Researcher: The target is an alpha/beta hydrolase from Ruficoccus, possibly just one domain: MDTAWADIVVAYSTGAFLLLGAPDKMRAAGTVVLVAPFADFRAESGRGGKTPAAKLRFLLRWLRRDPLAAVSDFYDRSGLGVPPSTLPYTPEHLIWGIEQLATVAQSALDLQSASDGDPARARPTVSGTAQANVIALAGDCDALLDADGLRGDFPDLQVVAGAGHALADFRKELADALR

The starting design is a 66-residue minibinder: MKEVEINGVRYKISFNDNNEPVYLDDDEFEVLETLAKIQKETKKKIRVIMPAVGGLFHPAPVIDFL

Folding the sequences together gives this model.
């Protein structure tokens, strides 16, 4: 029914991470905007994540015991604003996302080198992709991501001065990029 | 997918087999409202992939604007 994916895809944080694992969907968009993106969230990867793998494992145990307290503590440490007072989700739904961050490394090569069906037309671009116009945004005040470390996976990363990890910190830059 | 209306903007959300509400704070909804306006202005289809709850936790990745 919907044969077109989208003209523009905006993918935020773990949403950007998940999209990097689905390069066919990324290639199906005209423009992709990645906000606070990462290919490997773990500090040990050296790819921009600031969270040690051991801390992610602790967070997973905490989510099983008291998901609201675990989420609230993460908001406080990350500067994400007011944490939710109730959670409409099962602990297993919350845990699944964090398990991906703790165990999965996406390949930036799949995004940058994937020249679907036409290698003769694949050319280096400023964004480093052959199929989609990719815009990547990250904040220099992000408690979860080091922008310098992200540049290995996102060579054309735009750093937004004063922005943290929260989506709202990028509202102006999103509007400017998409108009 | 479920259609929801928030502050006069209609969304089509592809998550939540249990019919659970989306948790997004007010500032996140302001971003979504901005994107909905841009879609109307440019006539380009915008799709948002943002797991709820701080962008990190929830498995519901896709929002469309109607």

What does the site look like?

Modeller: Every structure and outcome here is computed, not measured. The binder's first helix lies against the target's Leu167, Arg171 and Leu178. Its third strand pairs with the target's strand from Ile8 to Tyr12, and the following loop reaches among the target's Phe74, Tyr75 and Ile98. Another binder loop meets the target's Tyr89.

Researcher: Take lysine in place of the binder's Ile6, which has no steady contact, and aspartate in place of Asn18, which grazes the target's His93. This variant would impair predicted recognition. True?

Modeller: Not true; predicted recognition improves, making this the running best. Neither new residue holds a target contact, so the contacts don't explain the gain.

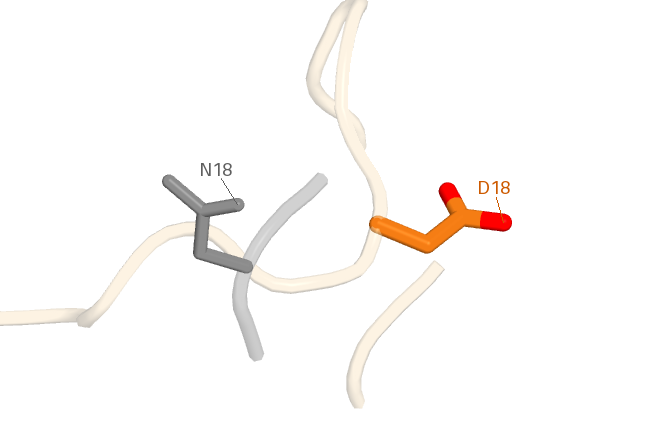
Aspartate in place of Asn18, with no target residue near enough to draw; close-ups show old side chains gray, new ones orange and target residues blue. Here and below, any dashes link polar atoms that lie close in one sampled model; the text goes by what most predictions agree on, which may be fewer bonds.

Researcher: What do glutamate in place of Asp27 and valine in place of Ile38 do to binding? Asp27 touches the target's Ala168, and Ile38 its Ala175, Leu178 and Arg179.

Modeller: Nothing notable; predicted binding holds steady, and the running best stays. Both keep their partners, probably because they preserve charge or hydrophobic character.

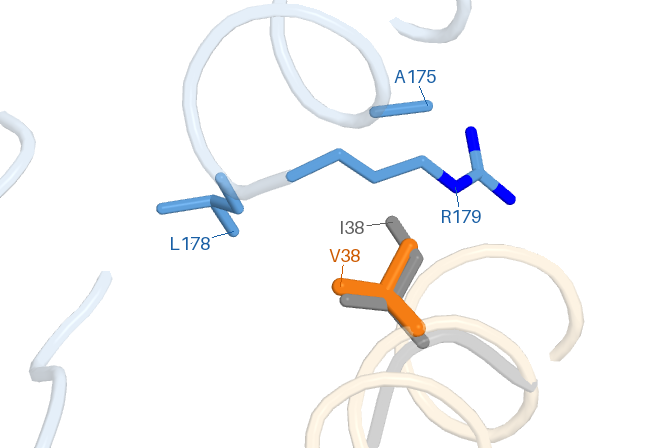
Valine in place of Ile38, with the target's Ala175, Leu178 and Arg179.

Researcher: So if I introduce proline in place of Asp27, beside the target's Ala168, and leucine in place of Gly54, whose backbone hydrogen-bonds to the target's Tyr75, does binding go down?

Modeller: Yes, it is predicted to drop. Pro27 only brushes Ala168, and Leu54 trades the hydrogen bond for packing against the target's Tyr75 and Leu80. The loop may need glycine's flexibility, though the proline could also contribute.

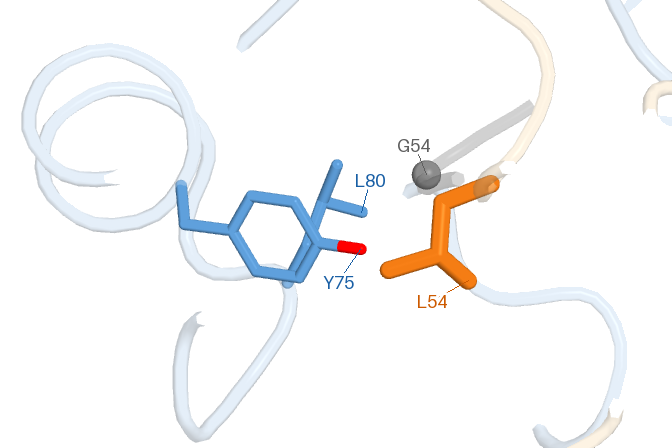
Leucine in place of Gly54, with the target's Tyr75 and Leu80.

Researcher: What's the verdict on valine in place of both Leu35 and Ile46, plus tryptophan in place of Gly54? On the target, Leu35 grazes Val10 and Leu178, Ile46 touches Ile8, and Gly54 bonds to Tyr75.

Modeller: Unfavourable, with weaker predicted binding. Both valines reach Leu178, and Trp54 rests against the target's Phe74 and Tyr75. The Tyr75 bond goes again, as does one from the binder's Gly55 to the target's Ser13, suggesting that bulk distorts this loop.

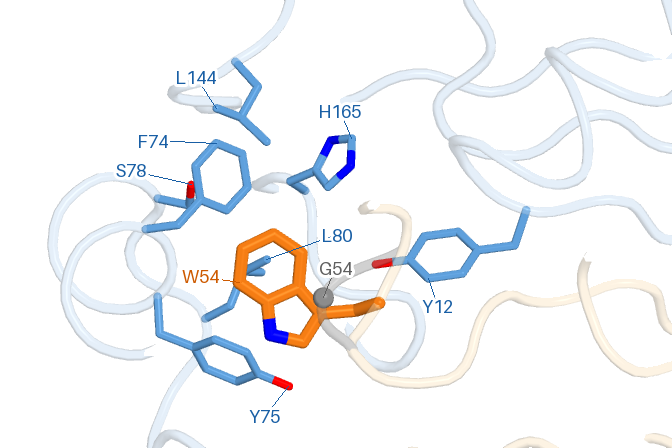
Tryptophan in place of Gly54, with target residues including Phe74, Tyr75 and Leu80.

Researcher: Glu41 forms a salt bridge with the target's Arg179. Arg47 touches its Trp5 and Ala6 and pairs with its Ile8 and Val10. Where does leucine in place of Glu41, with glutamine in place of Arg47, stand?

Modeller: Level with the running best in predicted binding, so neither is kept. The salt bridge and Arg47's packing vanish, apparently dispensable here, while Gln47 retains the backbone pairing.

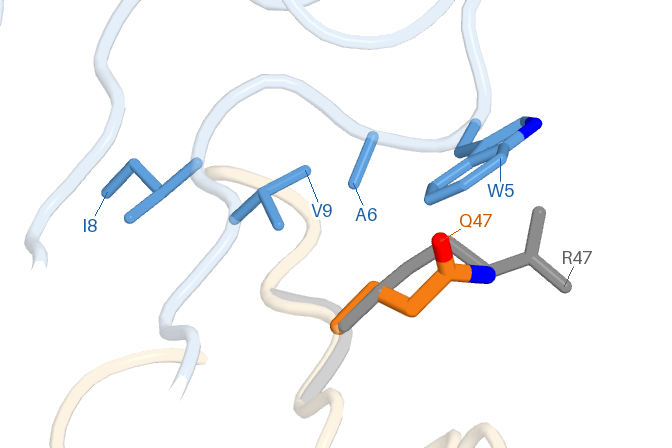
Glutamine in place of Arg47, with the target's Trp5, Ala6, Ile8 and Val9.

Researcher: Consider lysine in place of Glu20, leucine in place of Arg47 and phenylalanine in place of Gly55. On the target, Glu20 hydrogen-bonds to His93, Arg47 pairs with the strand, and Gly55 bonds to Ser13 and Thr14. Predicted recognition would suffer. True?

Modeller: True, it is impaired. Leu47 keeps the contacts, but Lys20 loses His93, and Phe55 gives up its hydrogen bonds to lie against the target's Val71 and Phe74. Either loss could be responsible.

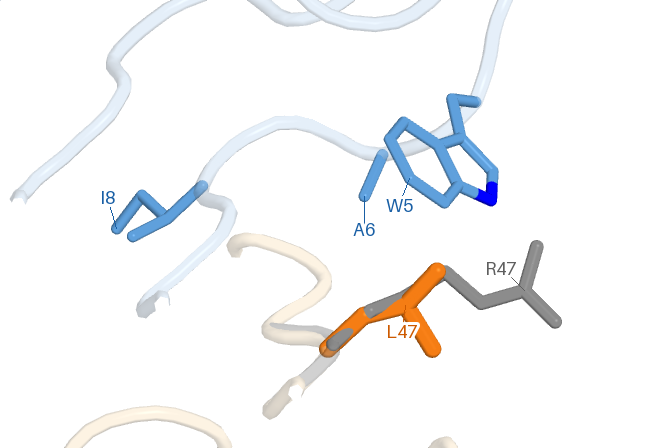
Leucine in place of Arg47, with the target's Trp5, Ala6 and Ile8.

Researcher: Phe57 sits among the target's Leu59, Leu63, Val71, Phe74, Leu94 and Ile98. What does isoleucine in place of Phe57 do, alongside leucine in place of Asp27 and aspartate in place of Ile38, both touching the target's last helix?

Modeller: It weakens predicted binding greatly. All three new residues make only glancing contact. Isoleucine probably underfills the ring's pocket, while Asp38 puts charge against a largely hydrophobic patch.

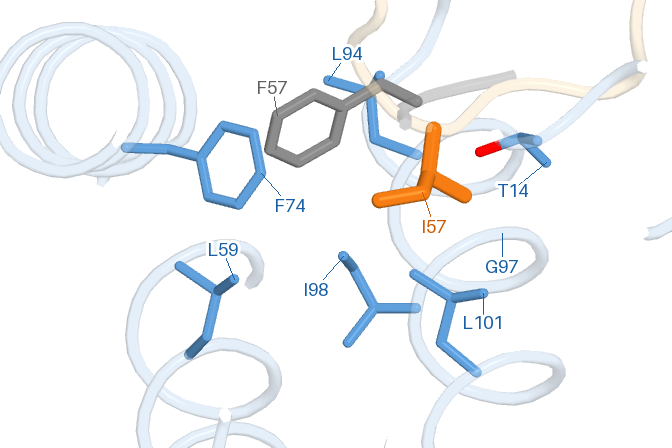
Isoleucine in place of Phe57, with target residues including Phe74, Leu94 and Ile98.

Researcher: If I introduce lysine in place of Asp25, which has no steady contact, and alanine in place of Gly55, bonded to the target's Ser13 and Thr14, does binding go down?

Modeller: No, it is predicted to rise, and both mutations join the running best. Ala55 keeps those bonds, and Lys25 has no steady partner. A methyl group may steady the loop without crowding it, but neither mutation is isolated.

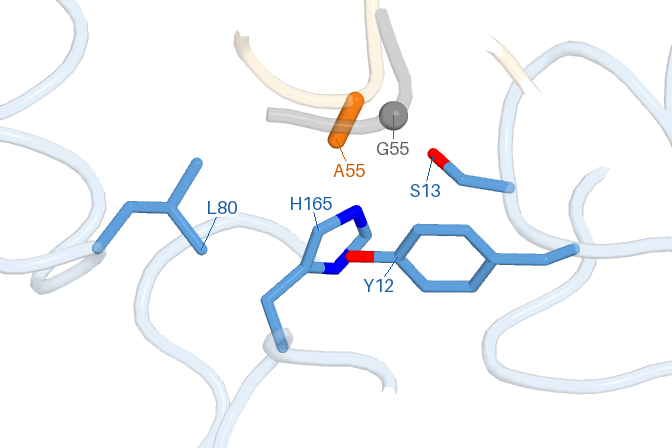
Alanine in place of Gly55, with the target's Tyr12, Ser13, Leu80 and His165.

Researcher: What's the verdict on isoleucine in place of Tyr23 and aspartate in place of Leu56? Tyr23 touches the target's Pro88, and Leu56 now nestles against its Phe38, Phe41, Phe74 and Leu101.

Modeller: Unfavourable; predicted binding is weaker. Ile23 keeps Pro88, but Asp56 leaves the cluster and merely skims the target's Trp96. Burying a charge among those hydrophobic groups is probably too costly.

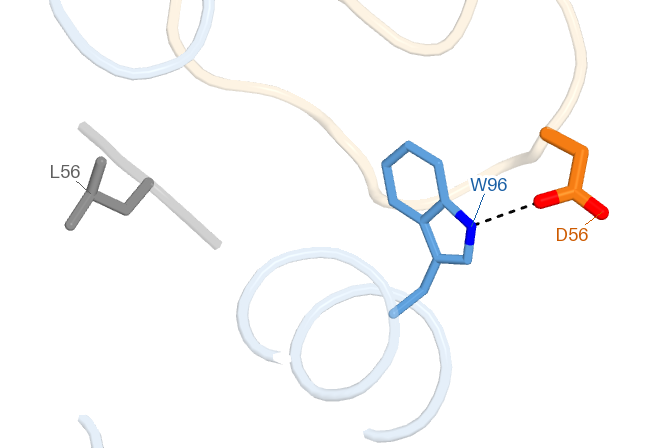
Aspartate in place of Leu56, with the target's Trp96.

Researcher: Where does a variant stand with arginine in place of Ala36, lysine in place of Thr42 and asparagine in place of Arg47? Ala36 has no steady partner, Thr42 grazes the target's Leu178, and Arg47 touches its Trp5 while pairing with its strand.

Modeller: Behind the running best, by prediction. Arg36 stays free, Lys42 reaches the target's Arg179, and Asn47 swaps Trp5 for the target's Ala6, still paired. Asparagine's low strand propensity might contribute, but the contacts give no clear cause.

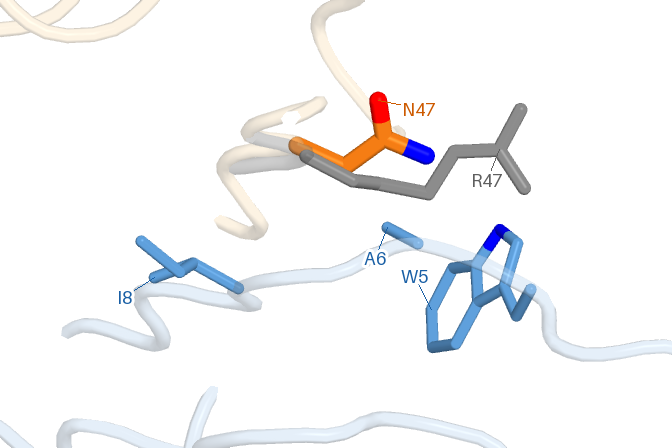
Asparagine in place of Arg47, with the target's Trp5, Ala6 and Ile8.

Researcher: Val31 touches the target's Leu167, Ala168 and Arg171, and Phe57 occupies its hydrophobic pocket. Isoleucine in place of Val31 with leucine in place of Phe57 would impair predicted recognition. True?

Modeller: True, and severely. Ile31 keeps all three partners, whereas Leu57 leaves the pocket and only brushes the target's Trp96. Hydrophobicity alone seems insufficient there.

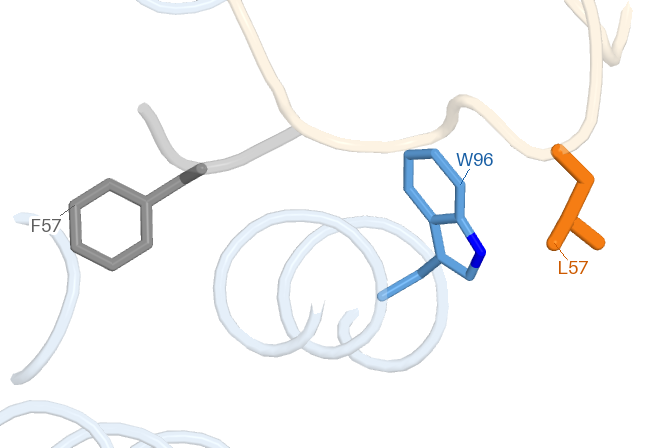
Leucine in place of Phe57, with the target's Trp96.

Researcher: What does methionine in place of each of Lys45, Ile46 and Arg47 do? Together they run along the target from Trp5 to Val10, with several backbone hydrogen bonds.

Modeller: It weakens predicted binding sharply, although the methionines keep those contacts. Elsewhere, the binder's Ile49 loses Trp5, and its Pro21 loses the target's Pro88 and Tyr89. The binder may sit less well overall, but local contacts don't explain why.

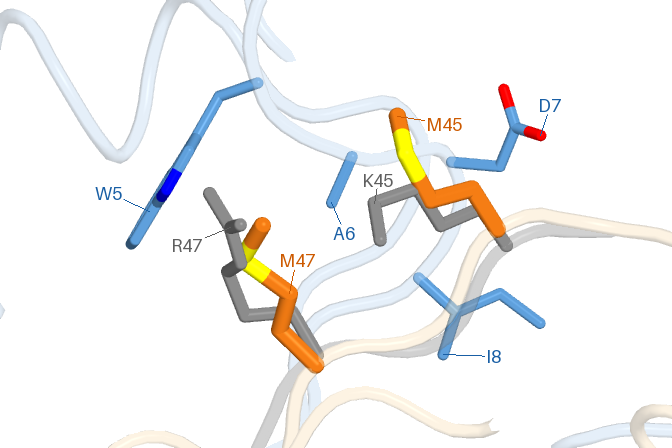
Methionine in place of Arg47 and Lys45, with the target's Trp5, Ala6, Asp7 and Ile8.

Researcher: If I introduce methionine in place of Glu30, which grazes the target's Arg171, and glutamine in place of Leu56, in the target's phenylalanine cluster, does binding go down?

Modeller: Yes, predicted binding drops, and the pose shifts. Met30 leans on Arg171, while Gln56 abandons the cluster to hydrogen-bond with the target's His93. Even an uncharged polar group seems ill suited to that cluster.

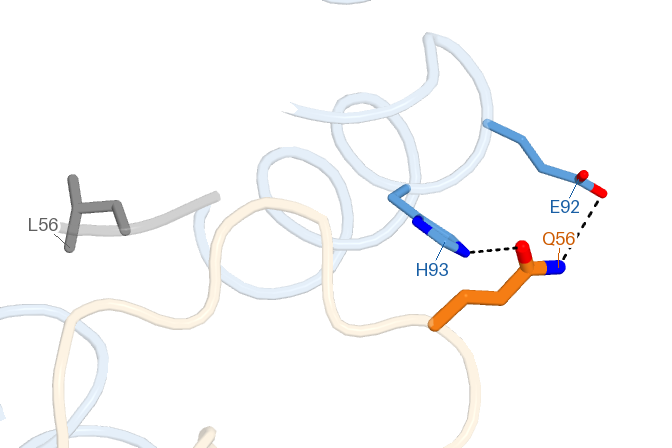
Glutamine in place of Leu56, with the target's Glu92 and His93.

Researcher: What's the verdict on aspartate in place of Glu20 and tyrosine in place of Leu35? Glu20 touches the target's Tyr89 and hydrogen-bonds to its Thr90 and His93; Leu35 skims its Val10 and Leu178.

Modeller: Very unfavourable, with much weaker predicted binding. Asp20 keeps Tyr89 and the His93 bond but loses Thr90. Tyr35 presses against the target's Val10, Leu174 and Leu178. Aspartate may be too short, or tyrosine too bulky.

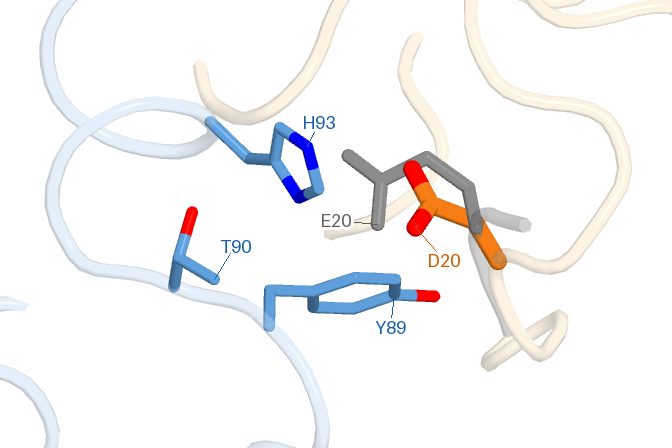
Aspartate in place of Glu20, with the target's Tyr89, Thr90 and His93.

Researcher: Where do alanine in place of Val22, tyrosine in place of Ile46 and histidine in place of Leu56 leave us? On the target, the originals respectively graze Tyr89, touch Ile8 and sit in the phenylalanine cluster.

Modeller: Far behind the running best in predicted binding. Ala22 loses contact, while Tyr46 adds packing and a hydrogen bond to the target's Leu178. His56 exchanges the cluster for the target's Thr14 and Leu80, again hinting that polarity at 56 is unwelcome.

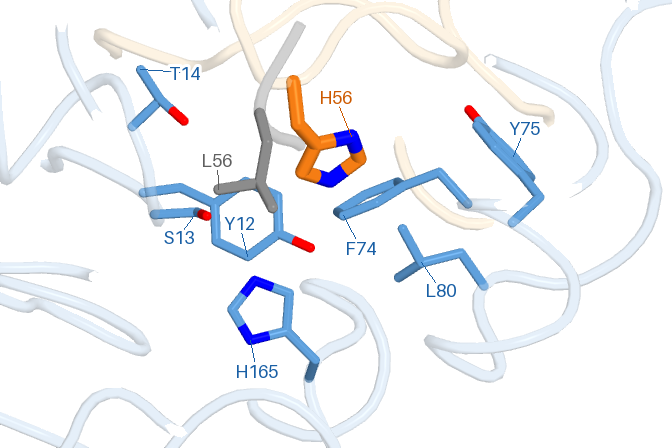
Histidine in place of Leu56, with target residues including Thr14, Phe74 and Leu80.

Researcher: Val48 grazes the target's Val10, and Ala55 bonds to its Ser13 and Thr14. Leucine in place of Val48 with tyrosine in place of Ala55 would impair predicted recognition. True?

Modeller: True, it is impaired. Leu48 sits closer against Val10, and Tyr55 spreads across the target's Val71, Tyr75, Tyr89 and neighbours. Like phenylalanine, it forfeits the backbone bonds, and the extra packing apparently doesn't compensate.

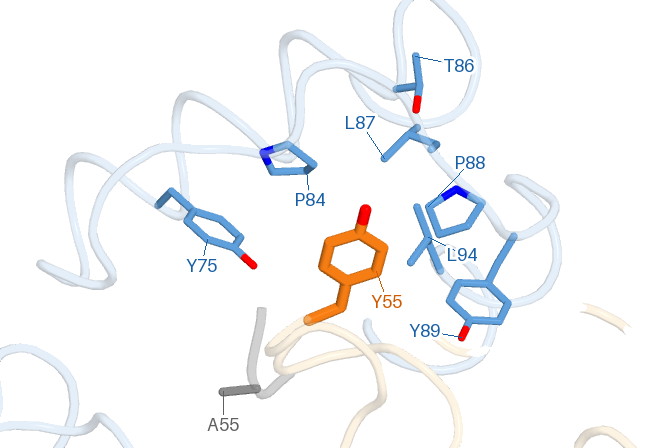
Tyrosine in place of Ala55, with target residues including Tyr75, Leu87 and Tyr89.

Researcher: What do histidine in place of Phe15, proline in place of Ile38 and methionine in place of Phe57 do? On the target, Phe15 brushes Tyr89, Ile38 touches Ala175, Leu178 and Arg179, and Phe57 fills the pocket.

Modeller: They greatly weaken predicted binding. His15 loses contact, and Pro38, a likely helix breaker, only grazes Leu178. Met57 just skims the target's Leu18 and Trp96, so it too fails to replace the ring.

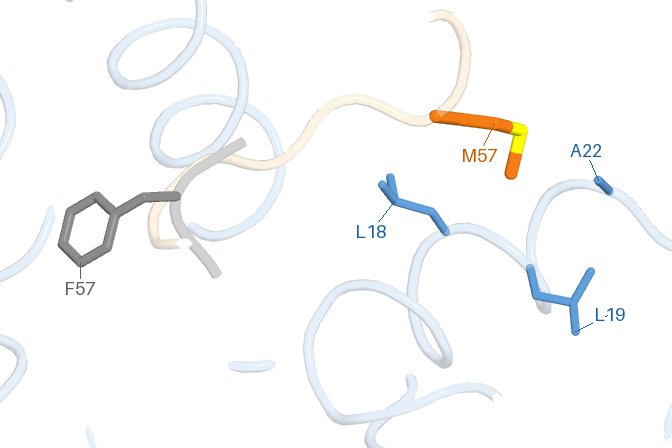
Methionine in place of Phe57, with the target's Leu18, Leu19 and Ala22.

Researcher: Asn16 has no steady contact, Thr42 grazes the target's Leu178, and Leu56 sits in its phenylalanine cluster. With phenylalanine in place of Asn16, lysine in place of Thr42 and proline in place of Leu56, does binding go down?

Modeller: No, predicted binding goes up, giving a new running best. On the target, Phe16 meets His93, Lys42 meets Arg179, and Pro56 rests against Phe74 and Tyr75. Proline stays nonpolar and may stiffen the loop. Credit is uncertain, particularly since Lys42 also appeared in a losing variant.

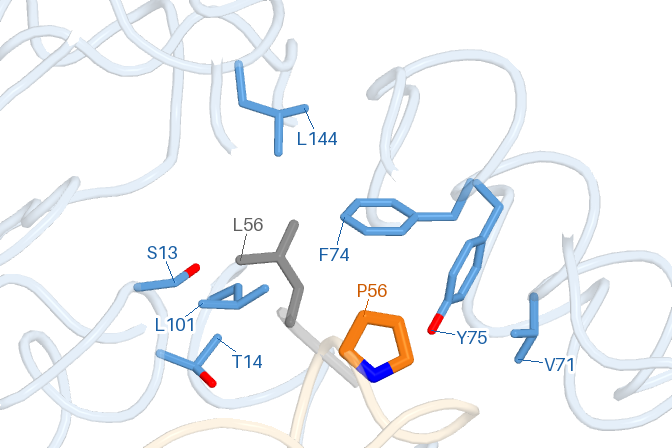
Proline in place of Leu56, with target residues including Phe74 and Tyr75.

Researcher: Which design is best overall?

Modeller: That last variant, carrying Lys6, Phe16, Asp18, Lys25, Lys42, Ala55 and Pro56. Its modelled interface is confident, and its predicted binding is far better than the start's: MKEVEKNGVRYKISFFDDNEPVYLKDDEFEVLETLAKIQKEKKKKIRVIMPAVGAPFHPAPVIDFL

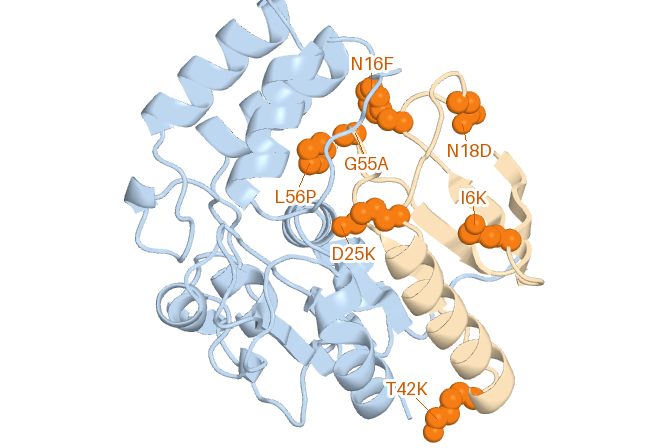
The final complex, with the target pale blue, the binder pale orange and side chains differing from the start as orange spheres.

Researcher: What does this target want from a binder?

Modeller: Mutations came in groups, so these preferences are inferred. The predictions favour phenylalanine at binder position 57, among the target's Leu63, Phe74 and Ile98. Before it, they favour glycine at 54, a small residue such as alanine at 55, and nonpolar leucine or proline at 56.

They also favour keeping binder residues 45 to 49 paired with the target's strand, with isoleucine at 46. Binder positions 31 and 38 suit modest hydrophobic side chains facing the target's last helix, and position 20 suits glutamate, reaching the target's Thr90 and His93.

What they disfavour is bulk at 54 or 55, polarity at 56, and aliphatic replacements at 57, even when a mutation brings new contacts.